Reading antibody substitutions against a Helicobacter rhodanese domain

How does an antibody grip a surface where acidic and amide side chains lie among hydrophobic ones? Covering a nonpolar group is usually favorable, but a polar group stripped of water needs a new partner. This is the problem posed by a site of helices and loops on a rhodanese domain-containing protein from Helicobacter.

Target sequence: MQYYGKNYKSLAKAVYKEDLKDILENEEWICVDIRMPEDFRRGHLRGARNITTQEELQEVLNQDKKILINCYLGHSASLLGTDLVEAGYLNIYYLDEAVANCL

Starting antibody Fv: VH: QITLKESGPTLVKPTQTLTLTCTFSGFTPDNPVRPVSWIRQPPGKALEWLASIVSDLLSLYNPSLKSRLTVTKDTSKNQVVLTMTNMDPVDTATYYCARVYKGRLNYWGQGTLVTVSS VL: DIQMTQSPSSLSTSVGDRVTITCRASQDVKNNLAWYQQKPGKAPKLLIYDATSLQSGVASRFSGSGSGTDFTFTISSLQPEDVATYFCQQQSKGSITFGQGTKLEIK

Predicted complex (target, then binder):
């Protein structure tokens, strides 16, 4: 079993600030922000969707696209990423950095 | 070693709500409880997936049964709970919980037979 | 929703024979397919995952092949302890579907 991540380990693949230029401008990706809506409104990755409900997450996961998950620091995203990979989702990535450093 | 065990009533009357609990053991701090599925098997028939709890944010349900099912997780008790409303005699089955790993069910509980009868 | 169709529904053959069971998915599931053995009164046991990979502790006479929509499970030389029901399972986008099963007996 292979784990990824320098800061927080996950079965999902880790993404860093330098990778974001290729991801945020790419229609083959969906960026999911799992933070509280108030913090999302104050600043978020360009084009990210604030996902706060089960229905919203299922809609995103049903698309055949690469999914980048971010939280505040990378920890919650790393945990959700691992759970999704274990549930059989294949194209799961997480931001292994504080999102504030990537804005 | 990872084990799962189903518990709950073995006899339920029609229209009642079934509540089953899956209790886990053998998980280490580095390998906490992960996605869990509920599956049932009527006597002599095929397996039918009911629901999976993937994380605190995501539970998935068999579309044909979704209106009757709820799955929740209590990490403090190492438990996943399945609730199924409006039971009918056709729901008589052995109910299993199983750990999901990369889309496969690698650890299964022993199963519990639930009979729905007047 | 993805349907899994197994063939045959039952099979009776002799010890030492090669056994072949097939499973067809209604949609492309890539390699996301598993095979299980279930003996009466017992929970299923995982044999094959990712269509072709042998689960740890499973005898080498069991194998799987295929990808996409057409999958095959093989027992190279049937043993008496292999009397069981076998079924496939797919997982796509978190949803799980099982084949209806193949009951294997010895003549």
């Amino acid at each position: 079993m292979q784990y990824y991540g320098k800061n927080y380990k996950s079965l999902a693949k880790a993404v860093y600030k330098e990778d974001l230029k290729d991801i945020l401008e790419n229609e083959e990706w969906i960026c999911v922000d799992i933070r509280m809506p108030e913090d999302f409104r104050r600043g978020h990755l360009r084009g990210a969707r604030n996902i706060t409900t089960q229905e919203e997450l299922q809609e995103v996961l049903n698309q055949d696209k690469k999914i980048l998950i971010n939280c505040y620091l990378g920890h919650s995203a790393s945990l959700l990423g691992t759970d999704l990979v274990e549930a059989g989702y294949l194209n799961i990535y997480y931001l292994d950095e504080a999102v504030a450093n990537c804005l | 070693q990872i084990t799962l065990k189903e518990s709950g009533p073995t006899l339920v009357k029609p229209t009642q709500t079934l509540t089953l609990t899956c209790t886990f053991s053998g998980f280490t701090p580095d390998n906490p409880v992960r996605p869990v599925s509920w599956i049932r098997q009527p006597p002599g028939k095929a397996l039918e997936w009911l629901a999976s709890i993937v994380s605190d944010l995501l539970s998935l349900y068999n579309p044909s049964l979704k209106s009757r099912l709820t799955v929740t997780k209590d990490t403090s008790k190492n438990q996943v709970v399945l609730t199924m409303t409006n039971m009918d005699p056709v729901d008589t089955a052995t109910y299993y919980c199983a750990r999901v790993y990369k889309g496969r069910l690698n650890y299964w509980g022993q199963g519990t037979l639930v009979t729905v009868s007047s | 929703d993805i349907q899994m169709t197994q063939s045959p529904s039952s099979l009776s053959t002799s010890v030492g024979d090669r056994v072949t069971i097939t499973c067809r998915a209604s949609q492309d599931v890539k390699n996301n397919l598993a095979w299980y053995q279930q003996k009466p009164g017992k929970a299923p046991k995982l044999l094959i995952y990712d269509a072709t990979s042998l689960q740890s502790g499973v005898a080498s006479r069991f194998s799987g092949s295929g990808s996409g929509t057409d999958f095959t499970f093989t027992i190279s030389s049937l043993q008496p302890e292999d009397v069981a029901t076998y079924f496939c399972q797919q997982q796509s986008k978190g949803s799980i579907t099982f084949g209806q099963g193949t009951k294997l007996e010895i003549k």

Binder residues carry the label VH or VL, and unlabelled residues belong to the target. Numbering runs sequentially along each chain and follows no antibody scheme. Every structure here, like every gain, loss or neutral effect, is computed rather than measured. Each mutant is made from, and compared with, the best design so far.

What does VH L58I, in CDR-H2, do to binding?

Result: Predicted affinity is far lower. VH L58 rests against L57 and Q58 of the target, and the mutant cannot be placed reliably. Isoleucine is equally large but branches nearer the backbone, so shape may matter here beyond hydrophobicity.

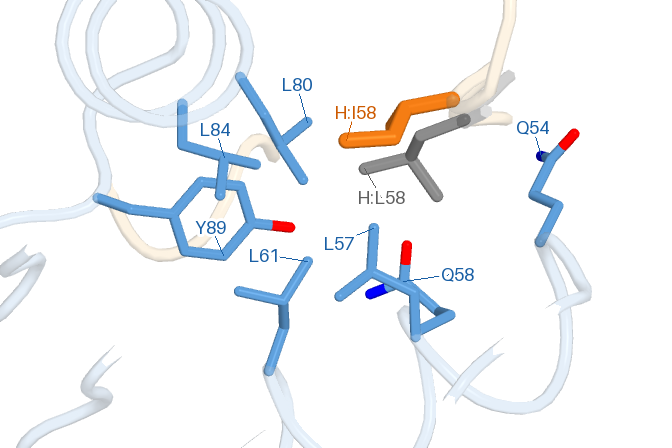
VH L58I near target L57, Q58 and L61, with the old side chain gray, the new one orange and target residues blue. The close-ups each come from a single predicted structure, whose polar contacts are dashed; some don't hold up in repeat predictions, and the text doesn't count them.

How do VH S55P and VH L60Q fare together in CDR-H2?

Result: Computed binding goes down sharply. Originally VH S55 contacts D83 and VH L60 contacts Q58, but no dependable complex emerges for the mutant. Proline may distort the loop, or glutamine may spoil a nonpolar contact; the pair does not separate these possibilities.

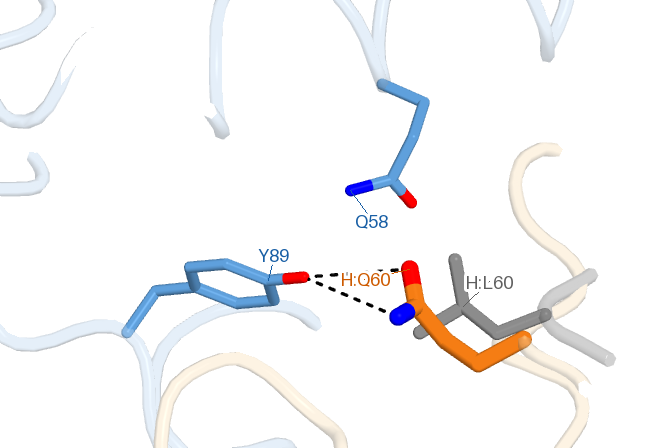
VH L60Q beside target Q58 and Y89.

What follows from VL G94Y in CDR-L3?

Result: This is a large predicted loss. The glycine only grazes A87 and Y89, and the mutant's binding geometry is uncertain. A bulky ring may not fit, or the loop may need glycine's flexibility.

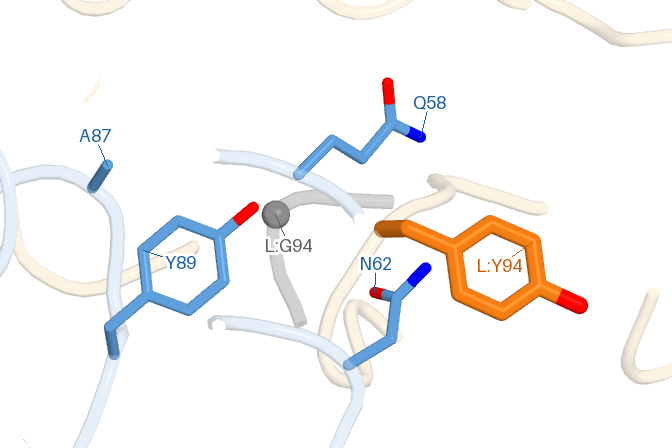
VL G94Y with target Q58, N62, A87 and Y89.

What happens when CDR-H2 takes VH S55L and VH S59E?

Result: The pair is predicted to diminish binding greatly. VH S55 lies against D83, and the backbone of VH S59 hydrogen-bonds to Q54. With no trustworthy mutant structure, crowding by leucine and an added negative charge near an acidic surface remain conjectures.

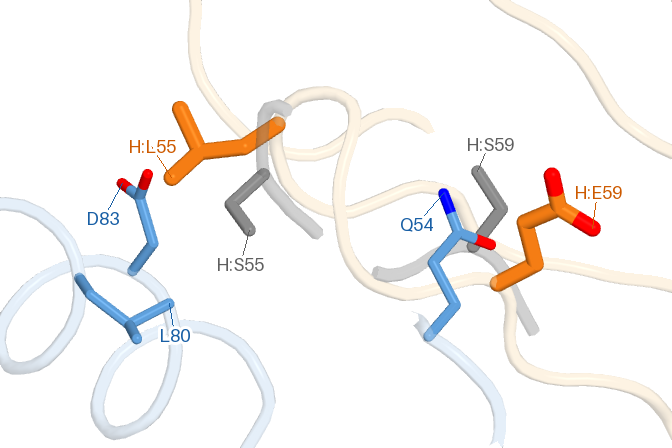
VH S55L and VH S59E near target Q54, L80 and D83.

How does the design respond to VH P35V in CDR-H1?

Result: Predicted affinity is far higher. Proline contacts D83, E86 and A87, whereas valine keeps only E86 and A87, and neighboring VH R34 gains a hydrogen bond to the backbone of L79. Removing the proline ring may let the loop settle while preserving a compact nonpolar contact. VH P35V is carried forward.

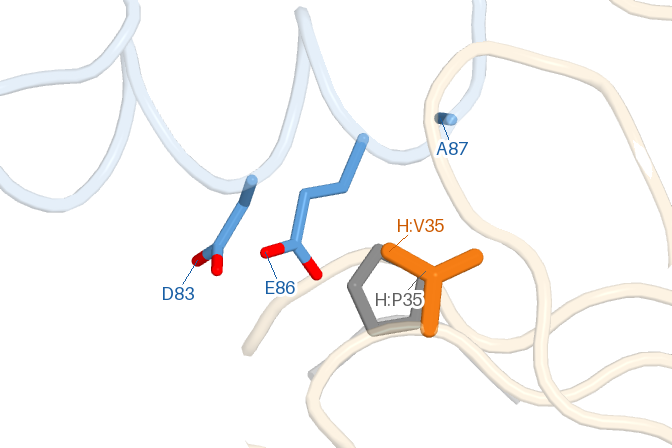
VH P35V beside target D83, E86 and A87.

What comes of pairing VH Y101N in CDR-H3 with VL N32V in CDR-L1?

Result: Computed binding goes up. The tyrosine's packing against M1 and E86 gives way to an asparagine hydrogen bond with E86. VL V32 nestles against L90, which VL N32 hardly reaches, while VH R34 loses its packing against E86. Both new pairings make chemical sense, an amide donor with a carboxylate and a hydrophobe with a leucine, but this mutant alone cannot divide the credit. Both substitutions are kept.

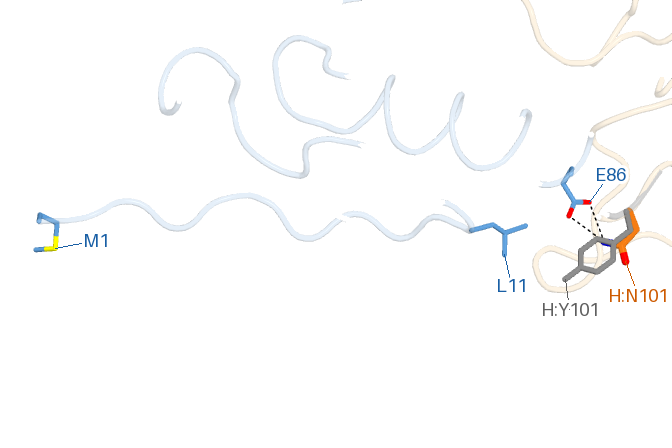
VH Y101N with target M1, L11 and E86.

What is the effect of VH L60Q in CDR-H2 together with VL G94I in CDR-L3?

Result: Predicted affinity is lower. VH Q60 replaces leucine's packing against Q58 with hydrogen bonds to Q58 and Y89. VL I94, like the glycine, makes only glancing contact. The new bonds may not repay the cost of shedding water, though either substitution could be responsible.

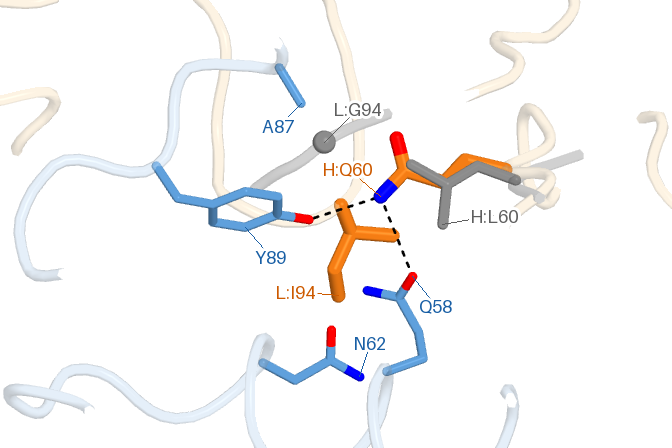
VH L60Q and VL G94I near target Q58, N62, A87 and Y89.

How does VL Q91F, in CDR-L3, compare?

Result: It is predicted to boost binding. Glutamine hydrogen-bonds to the backbone of A87, whereas phenylalanine lies across A87, G88 and Y89, where the helix gives way to a loop. VH K102 also gains contact with V85 and a further hydrogen bond from its backbone to E86. Broad coverage by a ring seems to suit this patch better than the polar link. VL Q91F joins the best design so far.

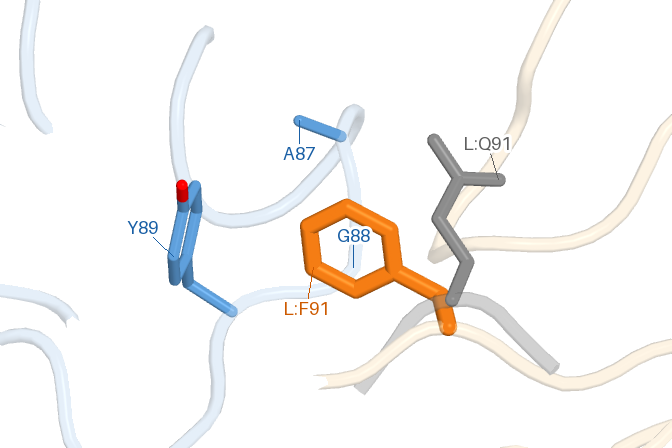
VL Q91F beside target A87, G88 and Y89.

What does VL K93H do in the same loop?

Result: Computed binding is essentially unchanged. Lysine only brushes N62, while histidine sits against it and hydrogen-bonds to D64. These polar contacts may be worth little more than the contacts with water they replace. VL K93 stays.

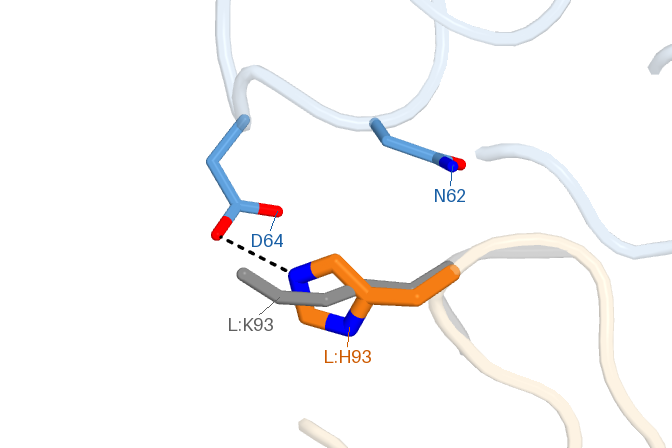
VL K93H near target N62 and D64.

What happens when VH N101Y returns tyrosine to CDR-H3?

Result: Predicted affinity is about the same. Tyrosine leans on L11 and E86, and VH R34 regains packing against E86, but the asparagine's hydrogen bond and the extra one from VH K102 disappear. The trade appears even, which suggests that VL N32V supplies the earlier paired gain, although the background now differs. VH N101 is retained.

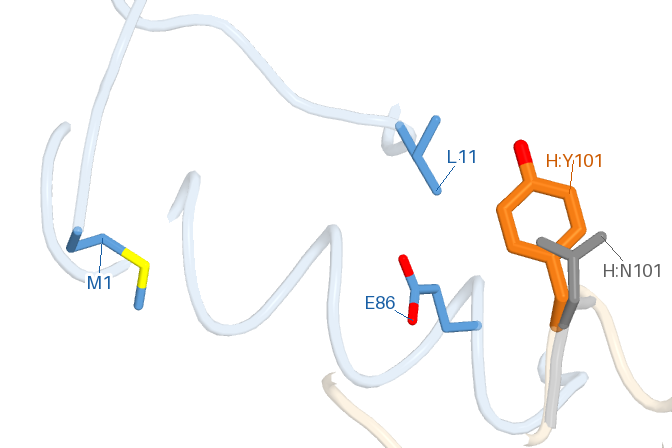
VH N101Y with target M1, L11 and E86.

How do VH K102T and VH G103N fare in CDR-H3?

Result: They bring a large predicted loss. Both original residues form backbone-to-backbone hydrogen bonds with E86. Threonine keeps that bond but loses the V85 contact and the extra bond to E86, and VH N103 merely skims the target. VH N101 also loses its bond to E86, and VL K30 and VL V32 leave L90. The loop probably sits differently, but neither substitution can be singled out.

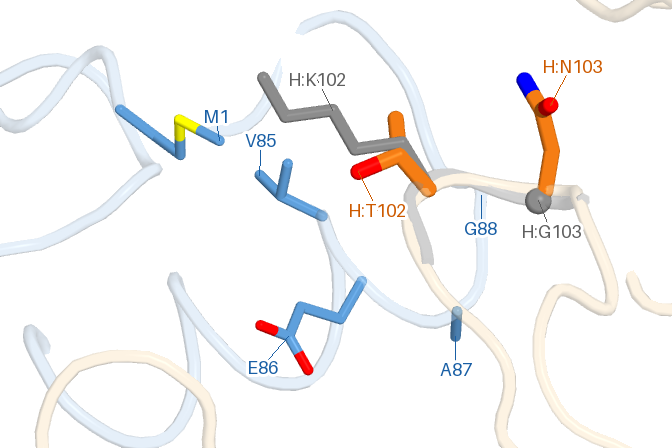
VH K102T and VH G103N near target V85, E86, A87 and G88.

What follows from VH L57G in CDR-H2 combined with VH G103A in CDR-H3?

Result: Computed binding goes down steeply, and the model finds no convincing arrangement. VH L57 has only marginal contact with Q54 and L80, whereas VH G103 bonds to the E86 backbone. Even a methyl group might disturb that close approach, though a new glycine could also loosen CDR-H2.

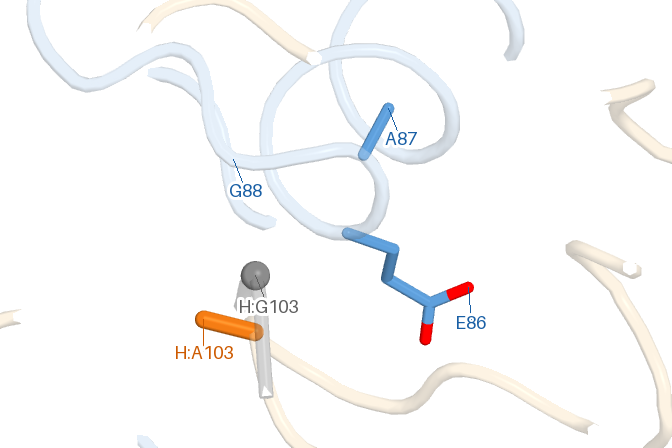
VH G103A beside target E86, A87 and G88.

What is the effect of VH R34Y in CDR-H1?

Result: Predicted affinity holds roughly steady. Arginine offers a salt bridge to D83, a hydrogen bond to the L79 backbone and contact with T82. Tyrosine instead lies against T82 and E86, so its packing apparently compensates for the lost polar interactions. VH R34 remains.

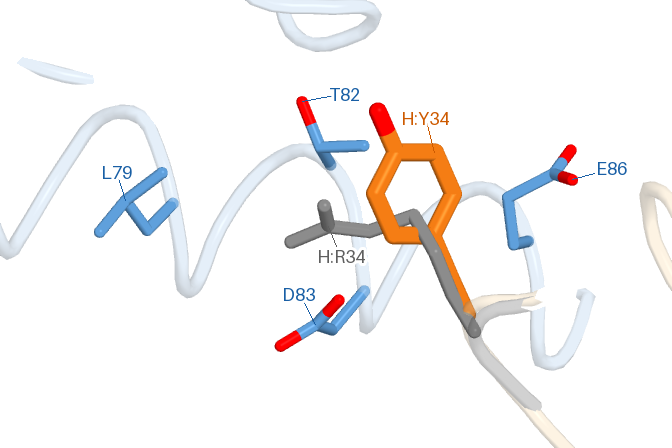
VH R34Y with target L79, T82, D83 and E86.

How does the design respond to VH G103L in CDR-H3?

Result: Predicted affinity is much lower. Leucine contacts M1 and E86, and its backbone still hydrogen-bonds to E86, but the backbone-to-backbone pairing is gone. VL K93 and VL G94 gain polar links, while VH R34, VH V35 and VH L60 lose contact with T82, A87 and Q58, respectively. Making room for the side chain seems to shift the whole Fv, at a cost the new contacts do not cover.

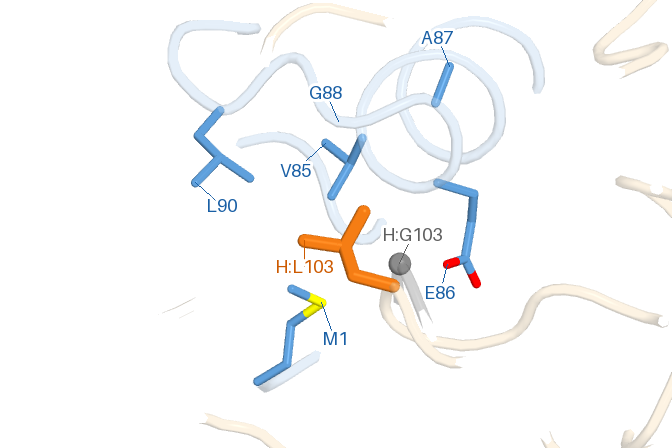
VH G103L near target M1, E86 and G88, with the old binder laid onto the new pose.

What comes of VH L57T in CDR-H2 with VH G103M in CDR-H3?

Result: The pair is predicted to diminish binding severely. Threonine, like the leucine before it, scarcely meets the target. Methionine reaches M1, E86, G88 and L90 but gives up glycine's backbone bond. VL K93 and VL G94 gain backbone hydrogen bonds, yet VH R34 leaves T82 and VH V35 leaves E86 and A87. The resemblance to VH G103L points to the loss of glycine, without clearing VH L57T.

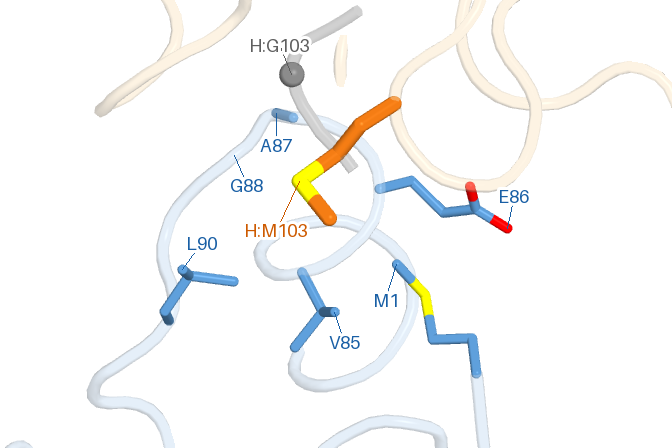
VH G103M among target M1, E86, G88 and L90.

What does VL V32T do in CDR-L1?

Result: Computed binding goes down. Threonine has nearly valine's shape, with a hydroxyl replacing a methyl, and its contact with L90 is faint. VL K30 also loses L90, and VH V100 and VL F91 lose A87, although VH L60 picks up Y89. Since asparagine also makes little contact here, L90 seems to prefer a nonpolar partner.

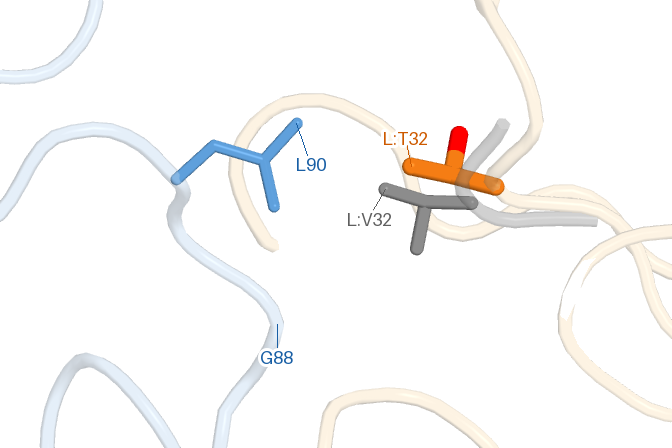
VL V32T beside target G88 and L90.

How do VH L58G in CDR-H2 and VH N101G in CDR-H3 fare together?

Result: The predicted loss is large, and the mutant's position on the target is unresolved. The substitutions remove the side chains that rest on Q58 and hydrogen-bond to E86, and may make both loops floppier. The VH L58I outcome makes the leucine a suspect, but glycine is not tested alone at either position.

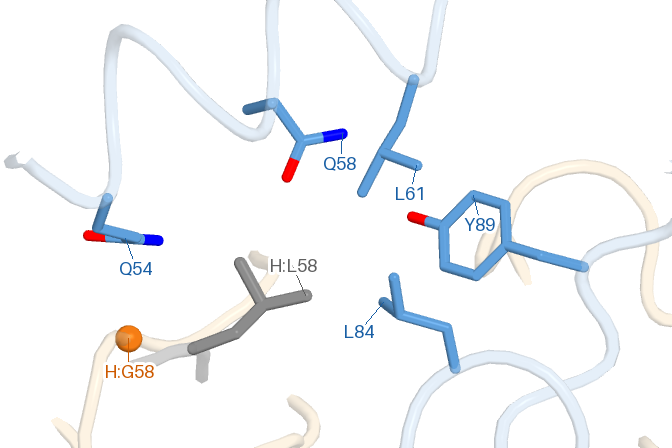
VH L58G near target Q54, Q58, L61 and L84.

The best design overall carries VH P35V, VH Y101N, VL N32V and VL Q91F. Its predicted affinity is far higher than that of the start, and its interface is modelled with confidence.

Final sequence: VH: QITLKESGPTLVKPTQTLTLTCTFSGFTPDNPVRVVSWIRQPPGKALEWLASIVSDLLSLYNPSLKSRLTVTKDTSKNQVVLTMTNMDPVDTATYYCARVNKGRLNYWGQGTLVTVSS VL: DIQMTQSPSSLSTSVGDRVTITCRASQDVKNVLAWYQQKPGKAPKLLIYDATSLQSGVASRFSGSGSGTDFTFTISSLQPEDVATYFCQQFSKGSITFGQGTKLEIK

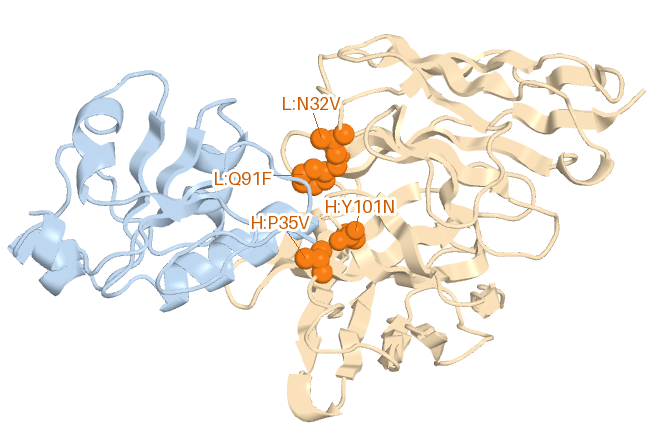
The whole final complex, with the target pale blue, the binder pale orange and side chains that differ from the start as orange spheres.

The predictions favor a binder that closely embraces the helix end around E86 and A87 and covers the following loop with nonpolar side chains. That means valine at VH 35 against E86 and A87, phenylalanine at VL 91 across A87 to Y89, and a small hydrophobe at VL 32 against L90. VH V54 and VH V100 add packing on A87, though neither is varied. VH K102 and VH G103 pair with the E86 backbone, and every mutant that replaces this glycine has much lower predicted affinity. Against Q58, the predictions favor keeping leucine at VH 58 and, less certainly, at VH 60.

There is more freedom at VH 34 (arginine or tyrosine), VH 101 (asparagine or tyrosine) and VL 93 (lysine or histidine). The predictions discourage a side chain at VH 103, bulk at VL 94, a polar group at VL 32 and reshaping VH L58, along with any added contact that comes at the expense of the close fit around E86 and A87.